The target was thiamine biosynthesis protein ThiS from Corynebacterium bovis.

Target sequence: MERMMICTDVNGEEHCVEPATTVAELVGGIVDSTRGIAVAVDGRVLPRDRWSETLGDLRPESVDILTVVQGG

Starting nanobody, numbered sequentially along the chain: QVQLVEYGGGSVQAGGYLRLSCVASGSINNILIVGWYRQAPGKERELVASITNVRRPRYADSVKGRFTISRDNAKNTVYLQMNSLKPEDTAVYYCAAETVIRRVDPYWGQGTQVTVSS

A model of the two together, with the target as the first chain:
Amino acid sequence: MERMMICTDVNGEEHCVEPATTVAELVGGIVDSTRGIAVAVDGRVLPRDRWSETLGDLRPESVDILTVVQGG
Amino acid sequence: QVQLVEYGGGSVQAGGYLRLSCVASGSINNILIVGWYRQAPGKERELVASITNVRRPRYADSVKGRFTISRDNAKNTVYLQMNSLKPEDTAVYYCAAETVIRRVDPYWGQGTQVTVSS
């Protein structure tokens, strides 16, 4: 059986991961720290308490890793 | 809290153009995504275009190549340039903003009417 992968665009670059990969794991493999970042899936912010959801469940076309601008 | 006001709606003939503006005020430093949505009578509201705080745009297939979203951070304004307008683009257009603050629903503007006649 072929190995199943989920491919998605992350900040303009394709990333392919196993379906059980969580958003937290995807992001953690890209950034040094999750402090001060937000994630959007298909143009909608994914709250941090949903980062345990998997790419297999979400099946995103795109993921944006965004820096939160400090307002003070 | 964030307040959004849409400008630039109106009536045009098919093949025409309009530019919509979404002006944000209030706690604007936390805005991550601004989107334009539209709702025609009897239809569900649909995403037209969105842009992130790093200016990465997304477009619905129905408007790709005709509409351009952009943002001017100095003016806290997001624009939707609508070219090659068709009668099926007739709708109320809404601006929406998504933030990092514990709110999962966007902040919404009041909407601006766009009418495209043949």
């Amino acid at each position: 059986m072929e190995r199943m992968m989920i491919c998605t665009d992350v900040n303009g670059e394709e990333h392919c991961v196993e379906p059980a990969t969580t958003v937290a794991e995807l992001v953690g493999g890209i950034v040094d720290s999750t402090r001060g970042i937000a994630v959007a899936v298909d143009g909608r912010v994914l709250p941090r308490d949903r980062w345990s959801e998997t790419l297999g469940d979400l099946r995103p076309e795109s993921v944006d890793i965004l820096t939160v601008v400090q307002g003070g | 809290q964030v307040q959004l006001v849409e400008y630039g709606g109106g009536s045009v003939q098919a093949g025409g153009y309009l530019r919509l503006s979404c002006v944000a005020s209030g706690s604007i430093n936390n805005i991550l995504i601004v989107g334009w949505y539209r709702q025609a009578p009897g239809k569900e509201r649909e995403l037209v275009a969105s842009i992130t705080n790093v200016r990465r745009p997304r477009y619905a297939d129905s408007v790709k190549g005709r509409f351009t979203i952009s943002r001017d951070n100095a003016k806290n304004t997001v624009y939707l340039q609508m070219n090659s307008l068709k009668p099926e683009d007739t709708a109320v257009y809404y601006c929406a903003a998504e933030t990092v603050i514990r709110r999962v629903d966007p902040y919404w503007g009041q909407g601006t009417q766009v009418t495209v006649s043949s």

Nobody measured binding here; every structure and outcome was a computer prediction.

## Trial 1

The first changes were R56K and R58F, in the binder's CDR2 loop. What the arginines touched was unknown, because the starting design could not be placed reliably. Per the predictions, the pair appeared to boost binding, and this design became the baseline.

K56 formed salt bridges with target D9 and D64, while F58 rested against target D42 and G43. An amine probably suited that acidic patch, and a flat ring the exposed glycine backbone.

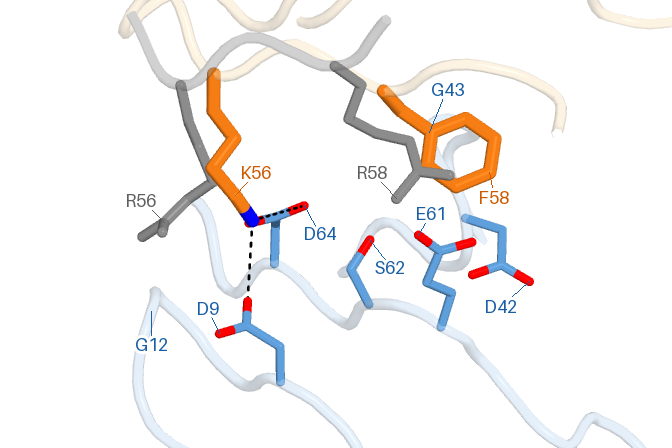
R56K and R58F near target D9, D42, G43 and D64, with old side chains gray, new ones orange and target residues blue. These views use one predicted model apiece and draw its polar contacts as dashes; the description keeps to bonds found in a majority of the models.

## Trial 2

Next came E98V and R103A, in CDR3. E98 lay against target V45 and hydrogen-bonded to its backbone, while R103 had no consistent partner. Following these changes, the target was predicted to be bound better than by the baseline, so both were kept.

V98 still met target V45, and A103 grazed it. Binder L32 gained contact with target T67 and V68, and binder T52 with target D64. A nonpolar neighbor may have suited V45 better than a charged one.

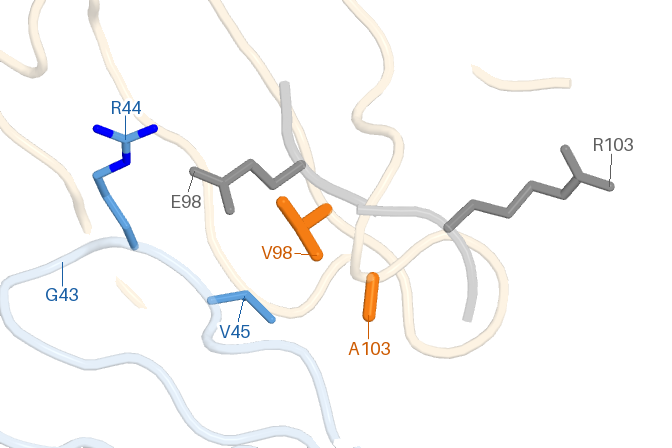
E98V and R103A beside target G43, R44 and V45.

## Trial 3

S50G removed a binder hydroxyl, where serine had hydrogen-bonded to the backbone of target G43, and V98D replaced the valine touching target V45. In the model, these changes strongly disfavored binding, and the baseline stood.

No reliable complex emerged. Losing the hydrogen bond could have hurt, as could returning an acid to a nonpolar contact.

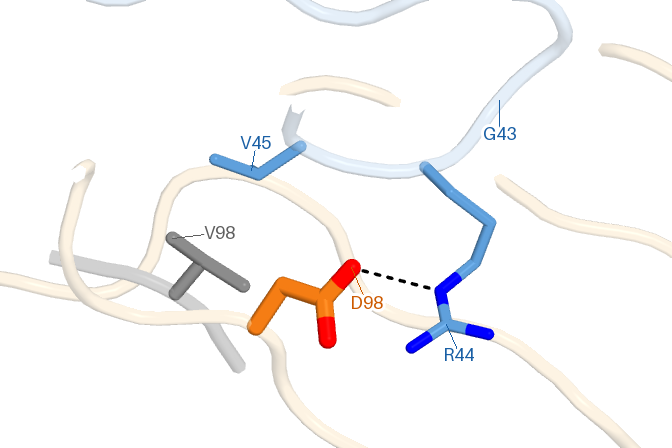
V98D beside target G43, R44 and V45.

## Trial 4

This trial paired N53F with V104M. Binder N53 hydrogen-bonded to the backbone of target T67 and touched V69, while binder V104 leaned on target P47. Scoring the pair suggested far poorer predicted binding, and neither was kept.

The binder's position became uncertain. Phenylalanine's ring could not replace asparagine's hydrogen bond, a plausible cost, though the methionine may have contributed.

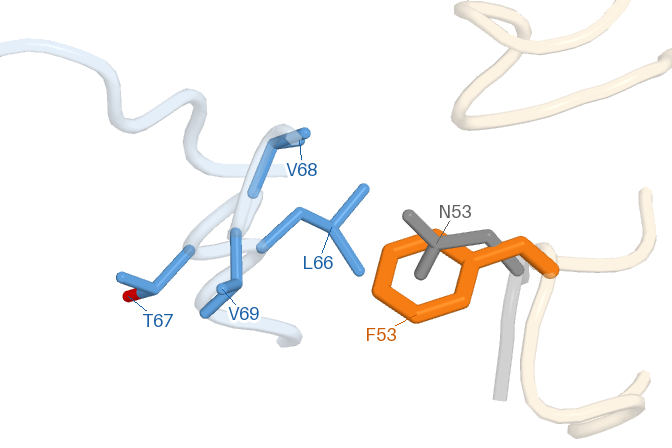
N53F beside the target stretch from L66 to V69.

## Trial 5

L32W enlarged a CDR1 leucine lying across target L66, T67 and V68, and V104T added a hydroxyl beside target P47. Per the model, the pair appeared to compromise binding severely, and it was dropped.

There was no trustworthy arrangement to inspect. Tryptophan may have been too bulky for the leucine's place, but its effect could not be separated from threonine's.

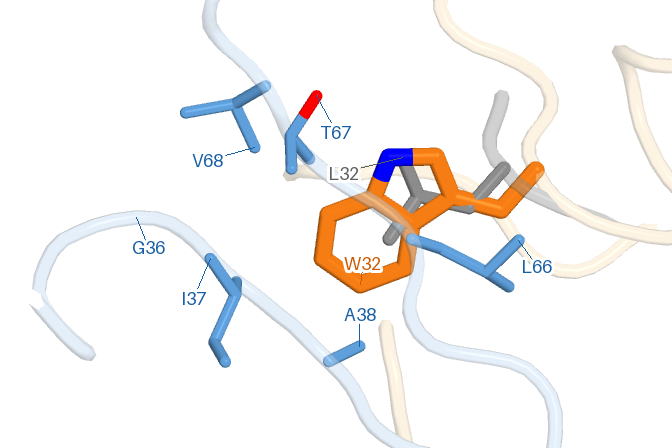
L32W among target A38, L66, T67 and V68.

## Trial 6

F58R restored the binder's original arginine where the ring had touched target D42, G43 and E61, and V98T altered the contact with target V45. Afterward, the target was expected to be bound far worse than by the baseline, which stayed.

The model found no convincing placement. Both changes made nonpolar contacts more polar, which perhaps weakened the packing along this target loop.

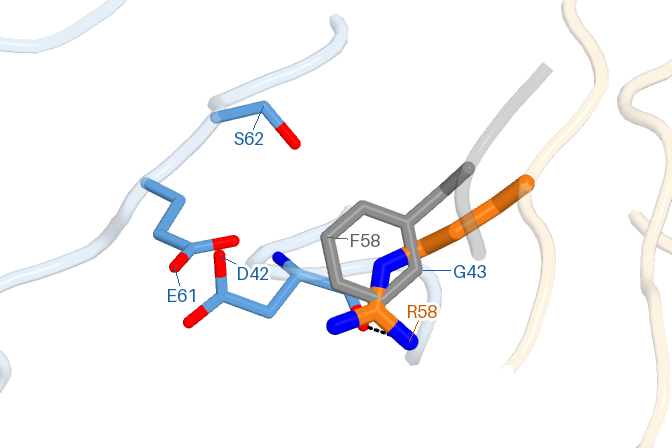
F58R near target D42, G43 and E61.

## Trial 7

Then came N30L and V104D. Binder N30 only brushed target V68, and binder V104 sat against target P47. Together, the changes favored binding in the prediction, and both joined the baseline.

L30 remained marginal, while D104 kept the P47 contact and hydrogen-bonded to the backbone of target R48. Binder T52 lost touch with target D64, and binder F58 with target E61. The carboxylate, a good acceptor for a backbone amide, may have outweighed those losses, though it was never tested alone.

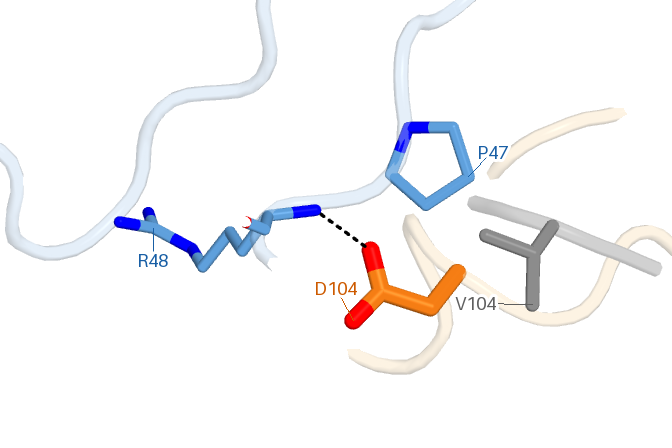
V104D beside target P47 and R48.

## Trial 8

L32P replaced the binder leucine spanning target L66 to V68, and F58L removed the ring over target D42 and G43. The computed result suggested much poorer binding, so the baseline held.

No dependable binding geometry remained. Proline could have distorted CDR1, and a branched leucine might have fitted the glycine backbone less well than a flat ring.

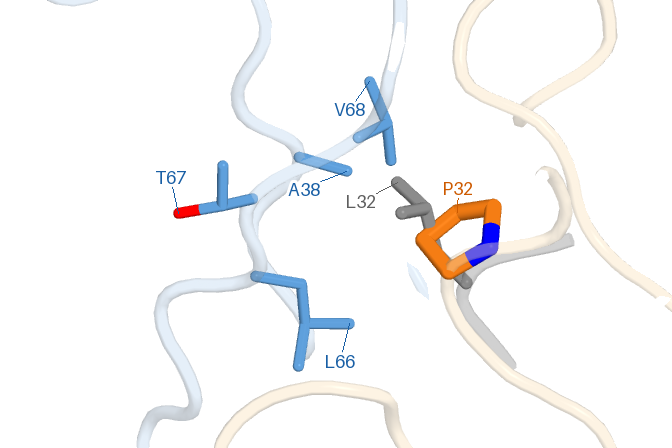
L32P near target A38, L66, T67 and V68.

## Trial 9

N53D and F58Y were next. Binder N53 hydrogen-bonded to the backbone of target T67, and binder F58 covered target D42 and G43. Per the calculation, the pair appeared to weaken binding greatly, and it was discarded.

The complex could not be modelled with confidence. Aspartate lacked asparagine's side-chain hydrogen-bond donor, and tyrosine brought a hydroxyl to accommodate, so either small difference might have mattered.

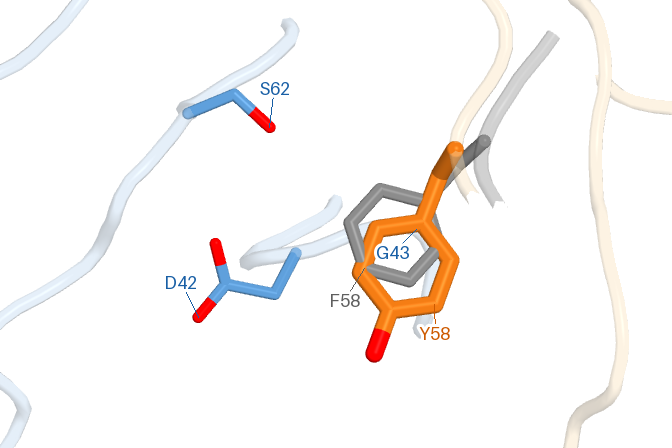
F58Y near target D42, G43 and S62.

## Trial 10

F58H swapped the binder ring facing target D42 and G43, while V98M lengthened the side chain against target V45. Following these changes, predicted binding fell far below the baseline's, and neither was retained.

Both new residues kept those partners, although binder framework residue L47 lost contact with target G43. The contacts did little to explain so large a drop; histidine's smaller, more polar ring was one possible cause.

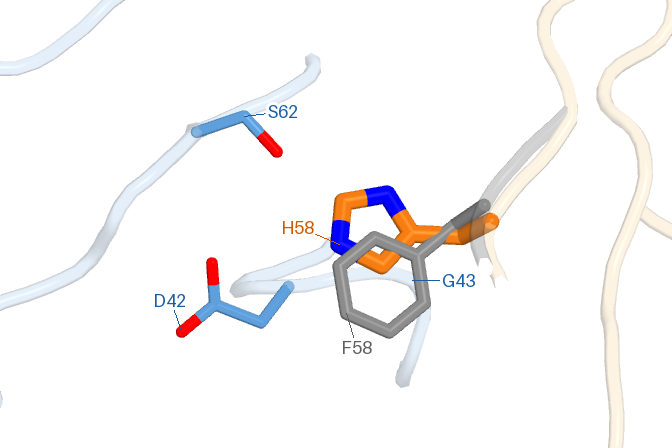
F58H near target D42, G43 and S62.

## Trial 11

L32Y and T52W put aromatic rings at binder positions that both touched target L66, with L32 also reaching T67 and V68. These changes heavily disfavored modelled binding, leaving the baseline in place.

The binder had no well-defined position. Two larger side chains converging on the same target leucine may have crowded the interface.

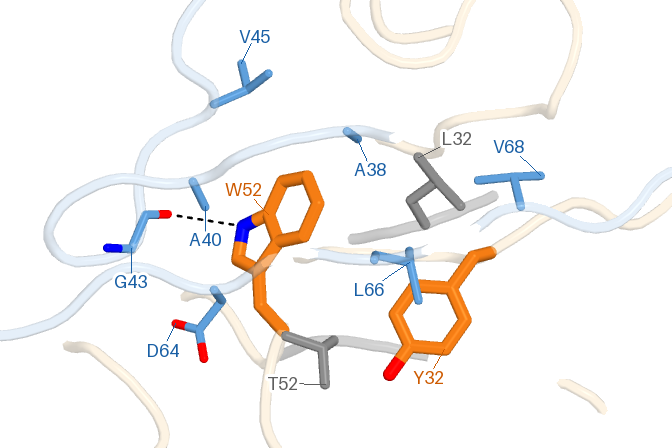
T52W and L32Y near target A38, A40, L66 and V68.

## Trial 12

Here L32Q accompanied F58Y, altering the binder's contacts with target L66 to V68 and with target D42 and G43, respectively. Scoring suggested far weaker predicted binding, and both were set aside.

New contacts could not be assigned reliably. Each change introduced a polar group, which might have had to shed water without finding a partner.

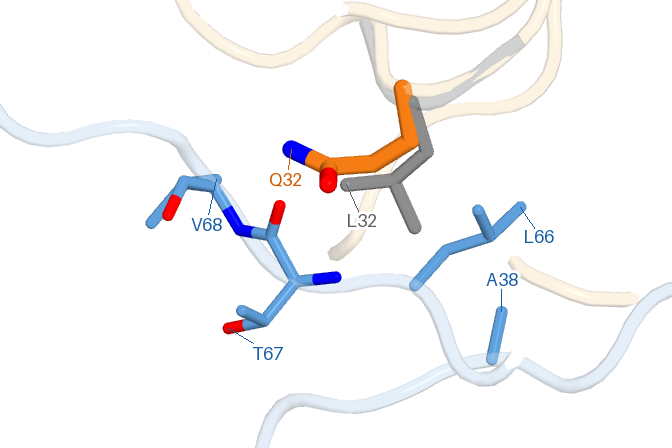
L32Q, laid onto the earlier design's pose, near target A38, L66, T67 and V68.

## Trial 13

F58Y returned, now with I33N in CDR1. I33 rested on target L66, and F58 on target D42 and G43. Per the prediction, binding appeared badly compromised, so the baseline was unchanged.

Y58 kept the ring's partners, but N33 only skimmed target G43 and L66. Lost nonpolar packing was a likely contributor, although tyrosine stayed under suspicion, since every design carrying Y58 had fared poorly.

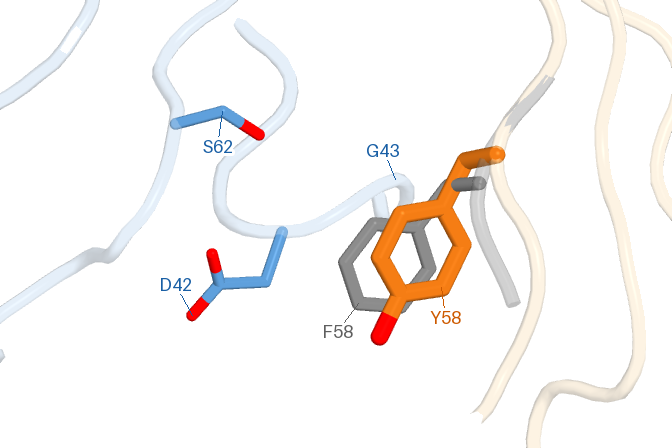
F58Y beside target D42, G43 and S62.

## Trial 14

P57T changed a CDR2 residue with no lasting target contact, and V98W enlarged the binder side chain on target V45. Following these changes, the target was predicted to be bound better than by the baseline, and both were carried forward.

W98 stayed on V45, and T57 found no steady partner. Binder K56 gained a hydrogen bond to target S62, and binder A103 and D104 settled against target A38 and R48, respectively. Binder L47 lost target G43. The broad indole, the removal of proline, or both may have adjusted how the loops sat.

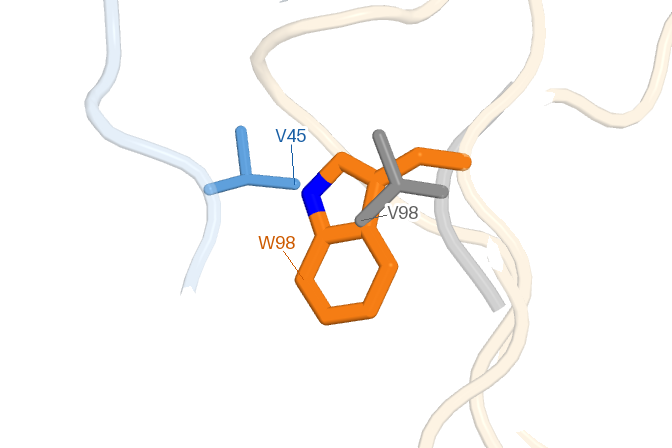
V98W beside target V45.

## Trial 15

I33M replaced the binder isoleucine on target L66, and I101P changed a CDR3 residue without a stable target contact. The pair had a roughly neutral influence on predicted binding and was not adopted.

M33 kept L66 and also reached target A40 and G43, while P101 stayed uninvolved. Methionine apparently preserved the nonpolar contact, but touching more residues brought no evident gain.

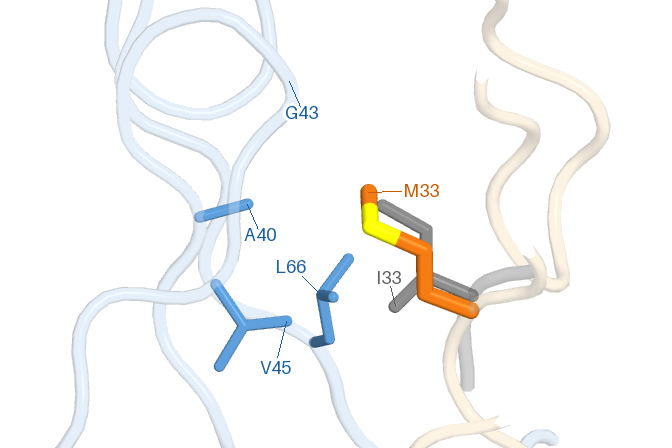
I33M among target A40, G43, V45 and L66.

## Trial 16

I33M was then paired with I28V, also in CDR1. I33 touched target L66, whereas I28 had no regular partner. Scoring suggested essentially unchanged predicted binding, and the baseline remained.

M33 again met target A40, G43 and L66, and V28 made no persistent contact. Similar results with different companions implied that methionine was simply tolerated.

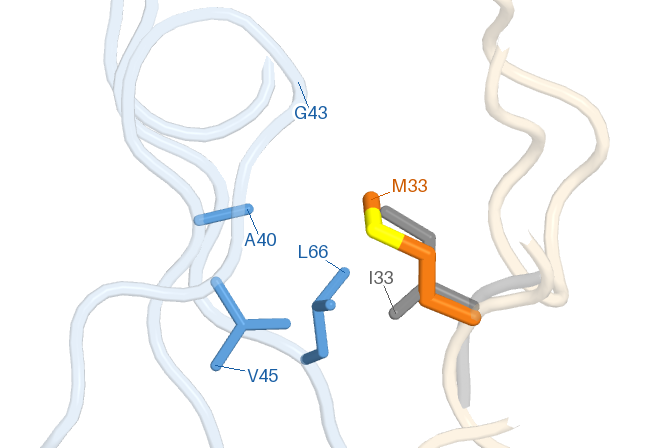
I33M near target A40, G43, V45 and L66.

## What the predictions favored

The best design came from trial 14. It carried N30L, R56K, P57T, R58F, E98W, R103A and V104D, with a confidently modelled interface and far better predicted binding than the start.

Final sequence: QVQLVEYGGGSVQAGGYLRLSCVASGSINLILIVGWYRQAPGKERELVASITNVRKTFYADSVKGRFTISRDNAKNTVYLQMNSLKPEDTAVYYCAAWTVIRADDPYWGQGTQVTVSS

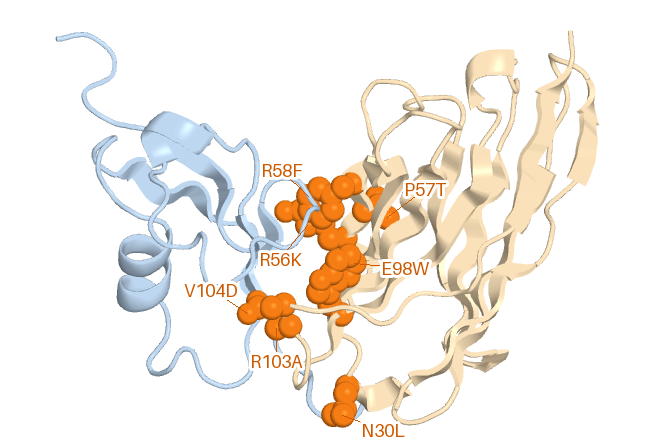
The whole final complex, with the target pale blue, the binder pale orange and side chains that differ from the start as orange spheres.

Because changes came in pairs, the preferences at single positions remained inferences. The predictions favored nonpolar cover for target A38, V45, L66 and V68. On the binder, that meant leucine at 32, isoleucine or methionine at 33, and a hydrophobic residue at 98, where the best design had tryptophan. Binder T52, V100 and A103 completed that surface, and phenylalanine at 58 was preferred over target D42 and G43.

The favored designs also had well-placed polar groups. Binder K56 paired with target D9 and D64, while binder S50, N53 and D104 hydrogen-bonded to the target backbone at G43, T67 and R48, respectively. Binder positions 28, 30, 57 and 101 made little contact and accepted the changes tried.

The predictions argued against aromatic bulk at binder positions 32 and 52, proline at 32, polar replacements at 32, 33 and 98, and giving up the hydrogen bonds at 50 and 53. They also disfavored every design that replaced F58, even with a residue as similar as tyrosine.